# Reading the interface of a minibinder, substitution by substitution

The surface this binder covers is mostly helical, with some adjoining loops, and mixes charged side chains with small residues and a tyrosine ring. It belongs to a carboxymuconolactone decarboxylase-like domain-containing protein from Bacteroidota.

Target: MKEFIKHTIESAPEASKKNLEYGQKKYGMLPNLFRYMAGAPAALDAYINLSKIFNDTSFSVGEQHVIMLAVSVVNNCDYCTAAHSRAAKANGISSTIINAVRKGKEVPDARLAALVAISQKITETRGHIEGEDLSTFYSQGFSPENVMELIVGISIKTISNYINHITENIINDELKPFAVGKEIED

Starting binder, 70 residues: NLFYQAPGLTAKDQVNLAKNMSPEEREEYIREAEEALRKLEESGDESTSAKLRMEFLRPLLEELRAIQAQ

Predicted complex (target, then binder):
Amino acid sequence: MKEFIKHTIESAPEASKKNLEYGQKKYGMLPNLFRYMAGAPAALDAYINLSKIFNDTSFSVGEQHVIMLAVSVVNNCDYCTAAHSRAAKANGISSTIINAVRKGKEVPDARLAALVAISQKITETRGHIEGEDLSTFYSQGFSPENVMELIVGISIKTISNYINHITENIINDELKPFAVGKEIED
Amino acid sequence: NLFYQAPGLTAKDQVNLAKNMSPEEREEYIREAEEALRKLEESGDESTSAKLRMEFLRPLLEELRAIQAQ
């Protein structure tokens, strides 16, 4: 086997079929990322379970997608940048904020700016942050527990951003309005 | 159209986006989704993927029509 296989539910290992069905049910279609992971049932299972766990953190759904958007921008994952831009918009994050994150510009909301900044700093430095990074984050009402929670989100995006790069996963047609380089409209 | 731009979102996310559409945009969105469901039902496709897509679309359309009626 020389190449990565983009499985269907029918072609996938038995141990991946339930997780692929879960993805199809949740999104109404089978994400290409899931299809690539399915050849390794443990990888797909880890991704889905971490995503469920992160959804149960104290962050709002909008904040969860802002974290994952911010990480994906730093990791240069066009697929996940588009996907989390769309999900952030669906969950009440303004297009102005989303565009600022995508362009690396000042985020015009102090609380979300702090969330973006620490998520990107942890990702860029692989955890080697300064005490002032934490103090700034806490000044916006976040907690040490929020640091632990956001690292779960970073871990999820490490899995997906890396797999997307390695498999050369191409952005779906459905995500093209949110592609890197596009201006997100209200 | 807008329905074709929504695949890959959860049903809740699609409902949230639809709430911010104009009534005209929302009606077009709903009609496209109804057409997609009708084609699946008429196709006789018994595949797991087709069944799961119909199971996704039916409750989504019920909720979208409820929003449109408001």

Every structure and binding verdict here comes from computation rather than experiment. Each design modifies the reference, meaning the best binder so far. Residues belong to the binder unless marked as the target's.

## 1. D13H and L17Q

Do D13H and L17Q give better predicted affinity than the reference has?

Result: No, far poorer. In helix 2, D13 touches target A90 and hydrogen-bonds to target N91, while L17 lies against target K89 and A90. The variant cannot be placed reliably. Losing an acidic hydrogen-bond acceptor, a hydrophobic contact or both may be responsible.

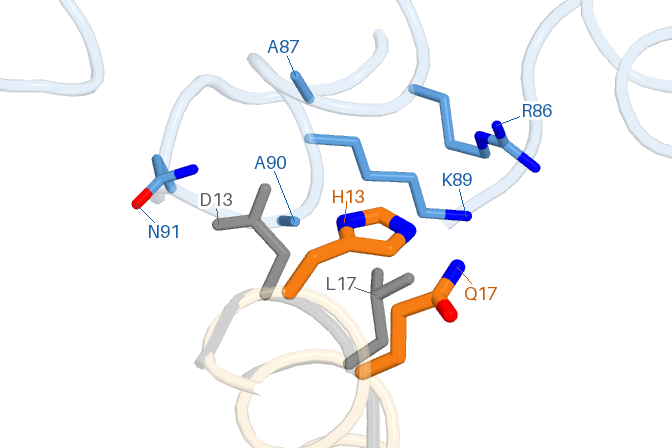
D13H and L17Q overlaid on the earlier pose near target R86, A87, K89, A90 and N91, with old side chains gray, new ones orange and target residues blue. In every panel, a dashed line is a polar contact in that particular model; the description keeps to bonds found in a majority of the models.

## 2. R53Y and F56I

Rank R53Y with F56I against the reference: which is predicted to bind more strongly?

Result: The reference. In helix 4, R53 hydrogen-bonds to the backbone of target G28, and F56 covers target Y27 and G28. No dependable pose emerges for the variant. Tyrosine may not reproduce arginine's bond, and isoleucine lacks a flat ring to lay over glycine.

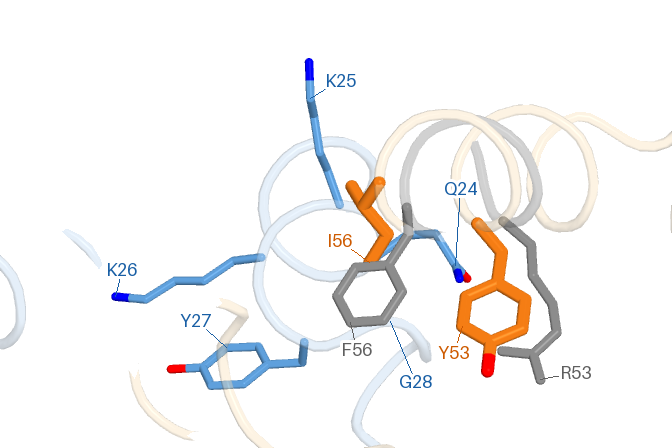
R53Y and F56I beside target Q24 through G28.

## 3. P7I and D13E

Is the P7I, D13E variant predicted to be worse at binding than the reference?

Result: No, it is far better. Loop residue 7 keeps its backbone hydrogen bond to target R86 and trades contact with target E174 for M29. E13 keeps the contact with target A90 and the bond to N91, and now also nestles against N91.

The pose shifts: Y4, L9 and T48 gain contacts with target D173, A90 and I9 respectively, while L17 leaves target K89. A freer loop or a longer acid may improve the seating. Both substitutions enter the reference.

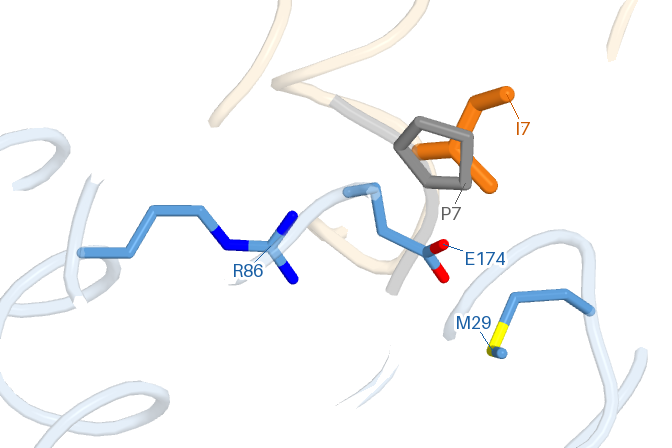
P7I with target M29, R86 and E174.

## 4. G8M and F56Y

Which better describes the G8M, F56Y variant: a stronger predicted binder than the reference, or a weaker one?

Result: A much weaker one. Loop residue G8 only grazes the target, whereas M8 reaches target M29, P31, Y79 and L175. Y56 still covers target Y27 and G28, but T10 loses target Y27 and Y4 loses target D173. Despite its added contacts, methionine may strain the loop, or the new hydroxyl at 56 may fit poorly.

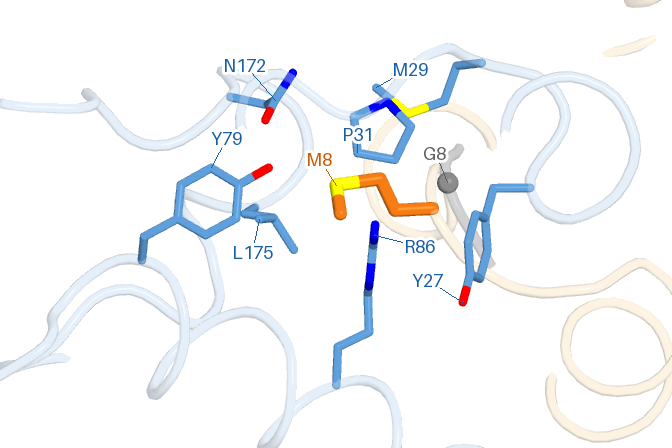
G8M among target Y27, M29, P31, Y79, R86, N172 and L175.

## 5. Y4Q and S49A

Do Y4Q and S49A improve predicted affinity over the reference?

Result: Yes, affinity is better. In helix 1, Y4 rests on target D173 and E174, while Q4 just brushes E174. In helix 4, S49 hydrogen-bonds to target Q24, and A49 does so through its backbone. E13 also loses its packing against target N91, keeping the bond.

These contacts do not explain the gain, though alanine's preference for helices might contribute. Both substitutions are carried forward.

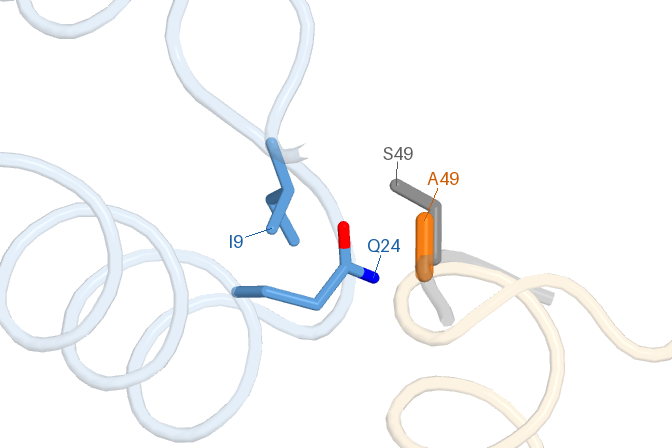
S49A near target I9 and Q24.

## 6. Q5E and S47T

Which is expected to bind more strongly, the Q5E, S47T variant or the reference?

Result: Neither; they look about equivalent. Like Q5 in helix 1, E5 touches target P177 and bonds to target R86 through its backbone, an interaction that needs no particular side chain. Loop residue 47 only skims target E10 in either form. The reference stays.

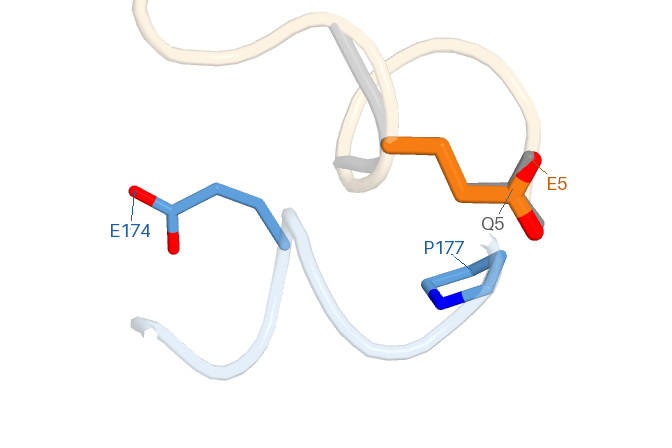
Q5E beside target E174 and P177.

## 7. I7V and F56L

Is the I7V, F56L variant a worse predicted binder than the reference?

Result: Yes, far worse. V7 retains the backbone bond to target R86 and adds contact with target E174. L56, however, makes only glancing contact where F56 sits firmly on target Y27 and G28. Losing the ring is the likelier cause, although the substitutions are not separated.

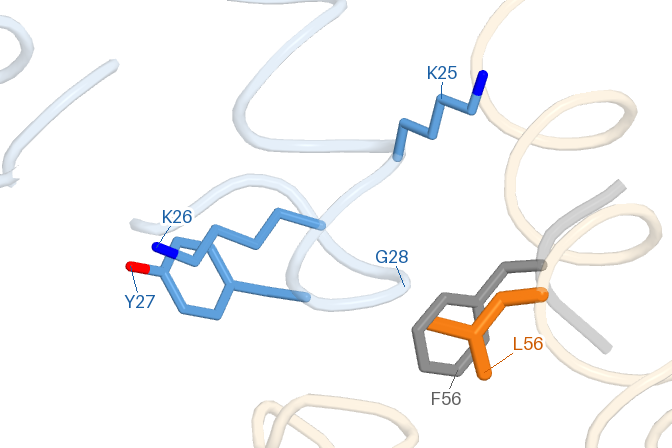
F56L facing target K25, K26, Y27 and G28.

## 8. T10W and L52S

Is the T10W, L52S variant expected to be a stronger binder than the reference, or a weaker one?

Result: A far weaker one. Loop residue T10 fits against target K26 and Y27, and L52 in helix 4 spans target E21, Q24 and K25. The variant's position is uncertain. Tryptophan may crowd the loop, while serine offers little to cover the carbon-rich stems of those three polar residues.

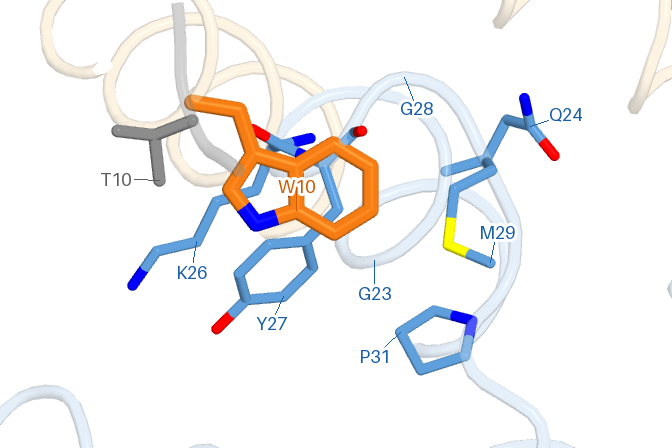
T10W overlaid on the earlier pose, with target G23, Q24, K26, Y27, G28, M29 and P31.

## 9. G8F and E13A

Do G8F and E13A give better computed affinity than the reference has?

Result: No, much poorer. G8 lies close to target Y27, M29 and R86, and E13 bonds to target N91. The variant finds no trustworthy pose. Alanine cannot make that side-chain bond, and phenylalanine, like methionine earlier, may be too large at position 8.

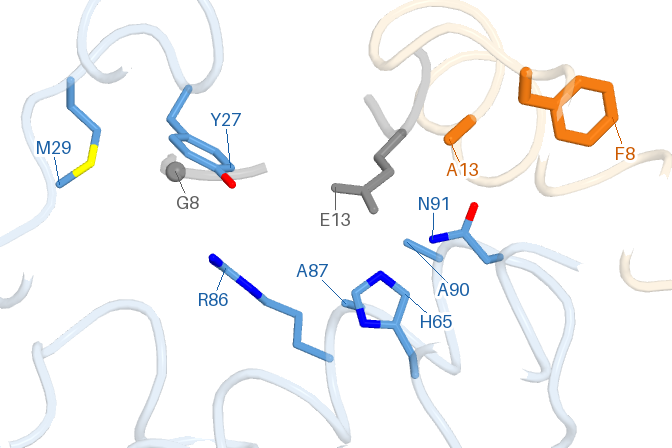
G8F and E13A overlaid on the earlier pose, with target Y27, M29, H65, R86, A87, A90 and N91.

## 10. L52V and R53Y

Rank L52V with R53Y against the reference: which has stronger predicted binding?

Result: The reference, by a wide margin. The shorter V52 keeps target Q24 and K25 but misses E21. Y53 touches target G28 without arginine's hydrogen bond. T48 also loses target I9 and E21, and A49 its bond to target Q24, suggesting that this end of helix 4 sits less snugly.

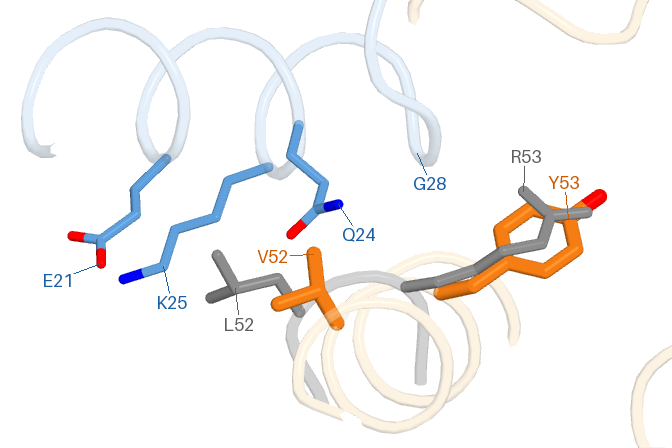
L52V and R53Y with target E21, Q24, K25 and G28.

## 11. L40V and T48V

Is the L40V, T48V variant predicted to bind worse than the reference?

Result: Yes, it is worse. Position 40, in helix 3, has no lasting target contact either way. T48 in helix 4 touches target I9 and E21, but the similarly shaped V48 keeps only E21. Threonine's hydroxyl may suit this partly polar spot, or shortening L40 may loosen the binder's own fold.

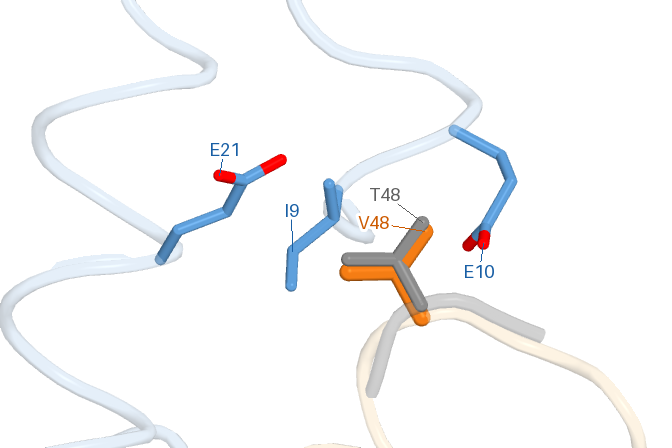
T48V near target I9, E10 and E21.

## 12. T48E and F56M

Which describes the T48E, F56M variant: stronger or weaker predicted binding than the reference?

Result: Much weaker. E48 loses target I9 and brings a negative charge close to target E21, which probably repels it. The flexible M56 keeps target G28 but loses Y27. A new backbone hydrogen bond between G8 and target Y27 evidently does not compensate.

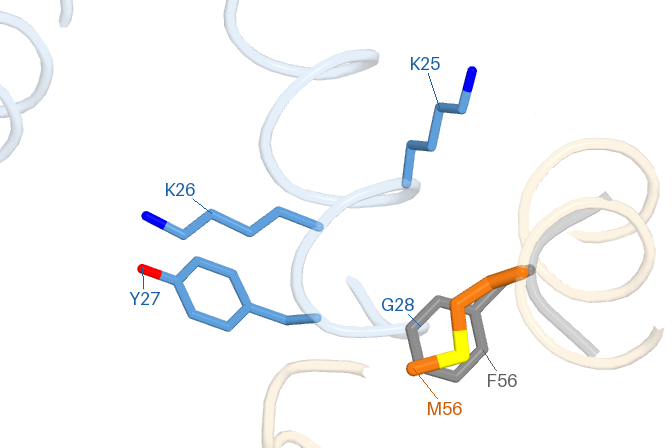
F56M beside target K25, K26, Y27 and G28.

## 13. L52I and F56Y

Do L52I and F56Y raise predicted affinity above that of the reference?

Result: No, it falls sharply. I52 still meets target E21, Q24 and K25, and Y56 still meets target Y27 and G28, so the contacts leave the drop unexplained. F56Y also appears in design 4, casting suspicion on its hydroxyl, but isoleucine's different branching could matter too.

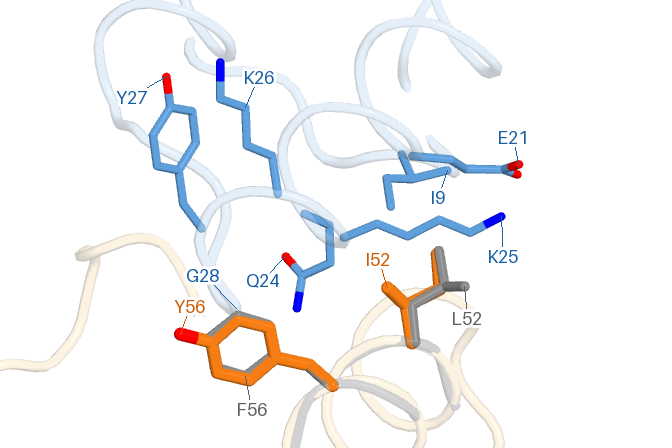
L52I and F56Y with target I9, E21 and Q24 through G28.

## 14. T10I and F56H

Which is modelled to bind more strongly, the T10I, F56H variant or the reference?

Result: The reference, by far. T10 and F56 both touch target Y27, and the variant changing them cannot be positioned with confidence. Isoleucine adds bulk and removes a hydroxyl, while histidine offers a smaller, more polar ring. Either could unsettle this patch.

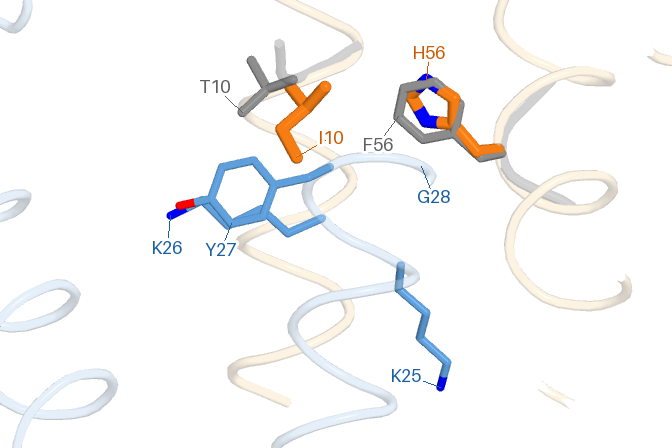
T10I and F56H overlaid on the earlier pose, near target K25, K26, Y27 and G28.

## 15. A6P and R53L

Is the A6P, R53L variant expected to bind worse than the reference?

Result: Yes, much worse. A6 in helix 1 merely brushes target R86, whereas P6 touches target N172 and makes a backbone hydrogen bond to target Y79. L53 contacts target G28 but cannot supply arginine's bond. The pose shifts, adding contacts around helix 2 while Q5 loses target P177 and T48 loses target I9. Proline's rigidity or the missing bond may outweigh the gains.

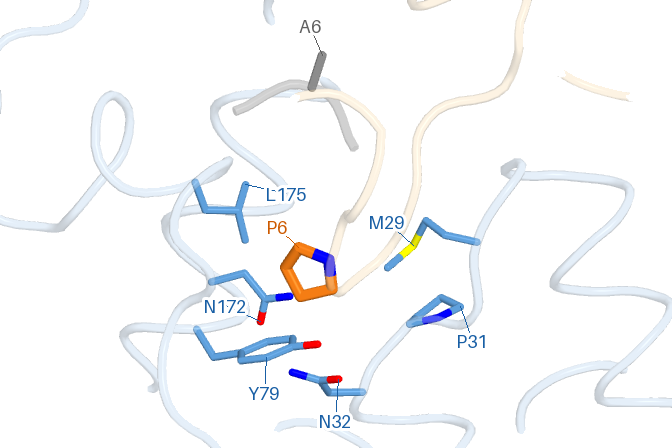
A6P with the old binder overlaid on the new pose, near target M29, P31, N32, Y79, N172 and L175.

## What this target wants from a binder

The best binder is design 5, which carries Y4Q, P7I, D13E and S49A. It has a confidently modelled interface and is predicted to bind far better than the start.

Final binder: NLFQQAIGLTAKEQVNLAKNMSPEEREEYIREAEEALRKLEESGDESTAAKLRMEFLRPLLEELRAIQAQ

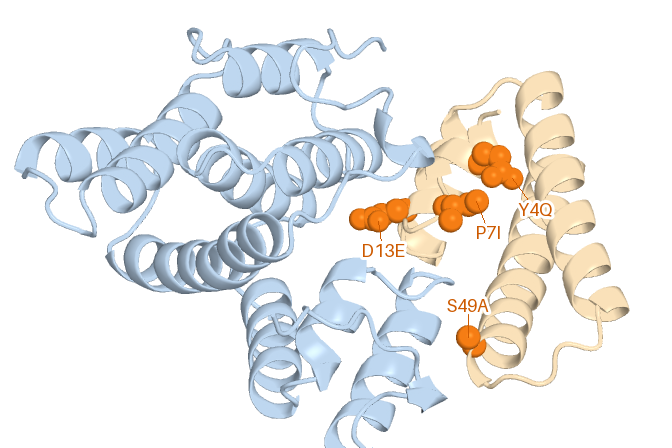
The final complex, with the target pale blue, the binder pale orange and side chains that differ from the start as orange spheres.

Substitutions come in pairs throughout, so preferences at single positions are inferences.

Toward the binder's N-terminus, the predictions favor backbone bonds from positions 5 and 7 to target R86, with isoleucine at 7 and glycine at 8. They favor a small threonine at 10 against target K26 and Y27, leucines at 9 and 17 around target A90, and glutamate at 13 bonding to target N91.

Along helix 4, they favor threonine at 48 against target I9 and E21, alanine at 49 beside target Q24, and leucine at 52 across target E21, Q24 and K25. Arginine at 53 bonds to the backbone of target G28, while phenylalanine at 56 lays a nonpolar ring over target Y27 and G28.

The predictions argue against bulk at 8 or 10, losing the acid at 13, placing an acid at 48 near target E21, and replacing L52, R53 or F56, even with similar residues.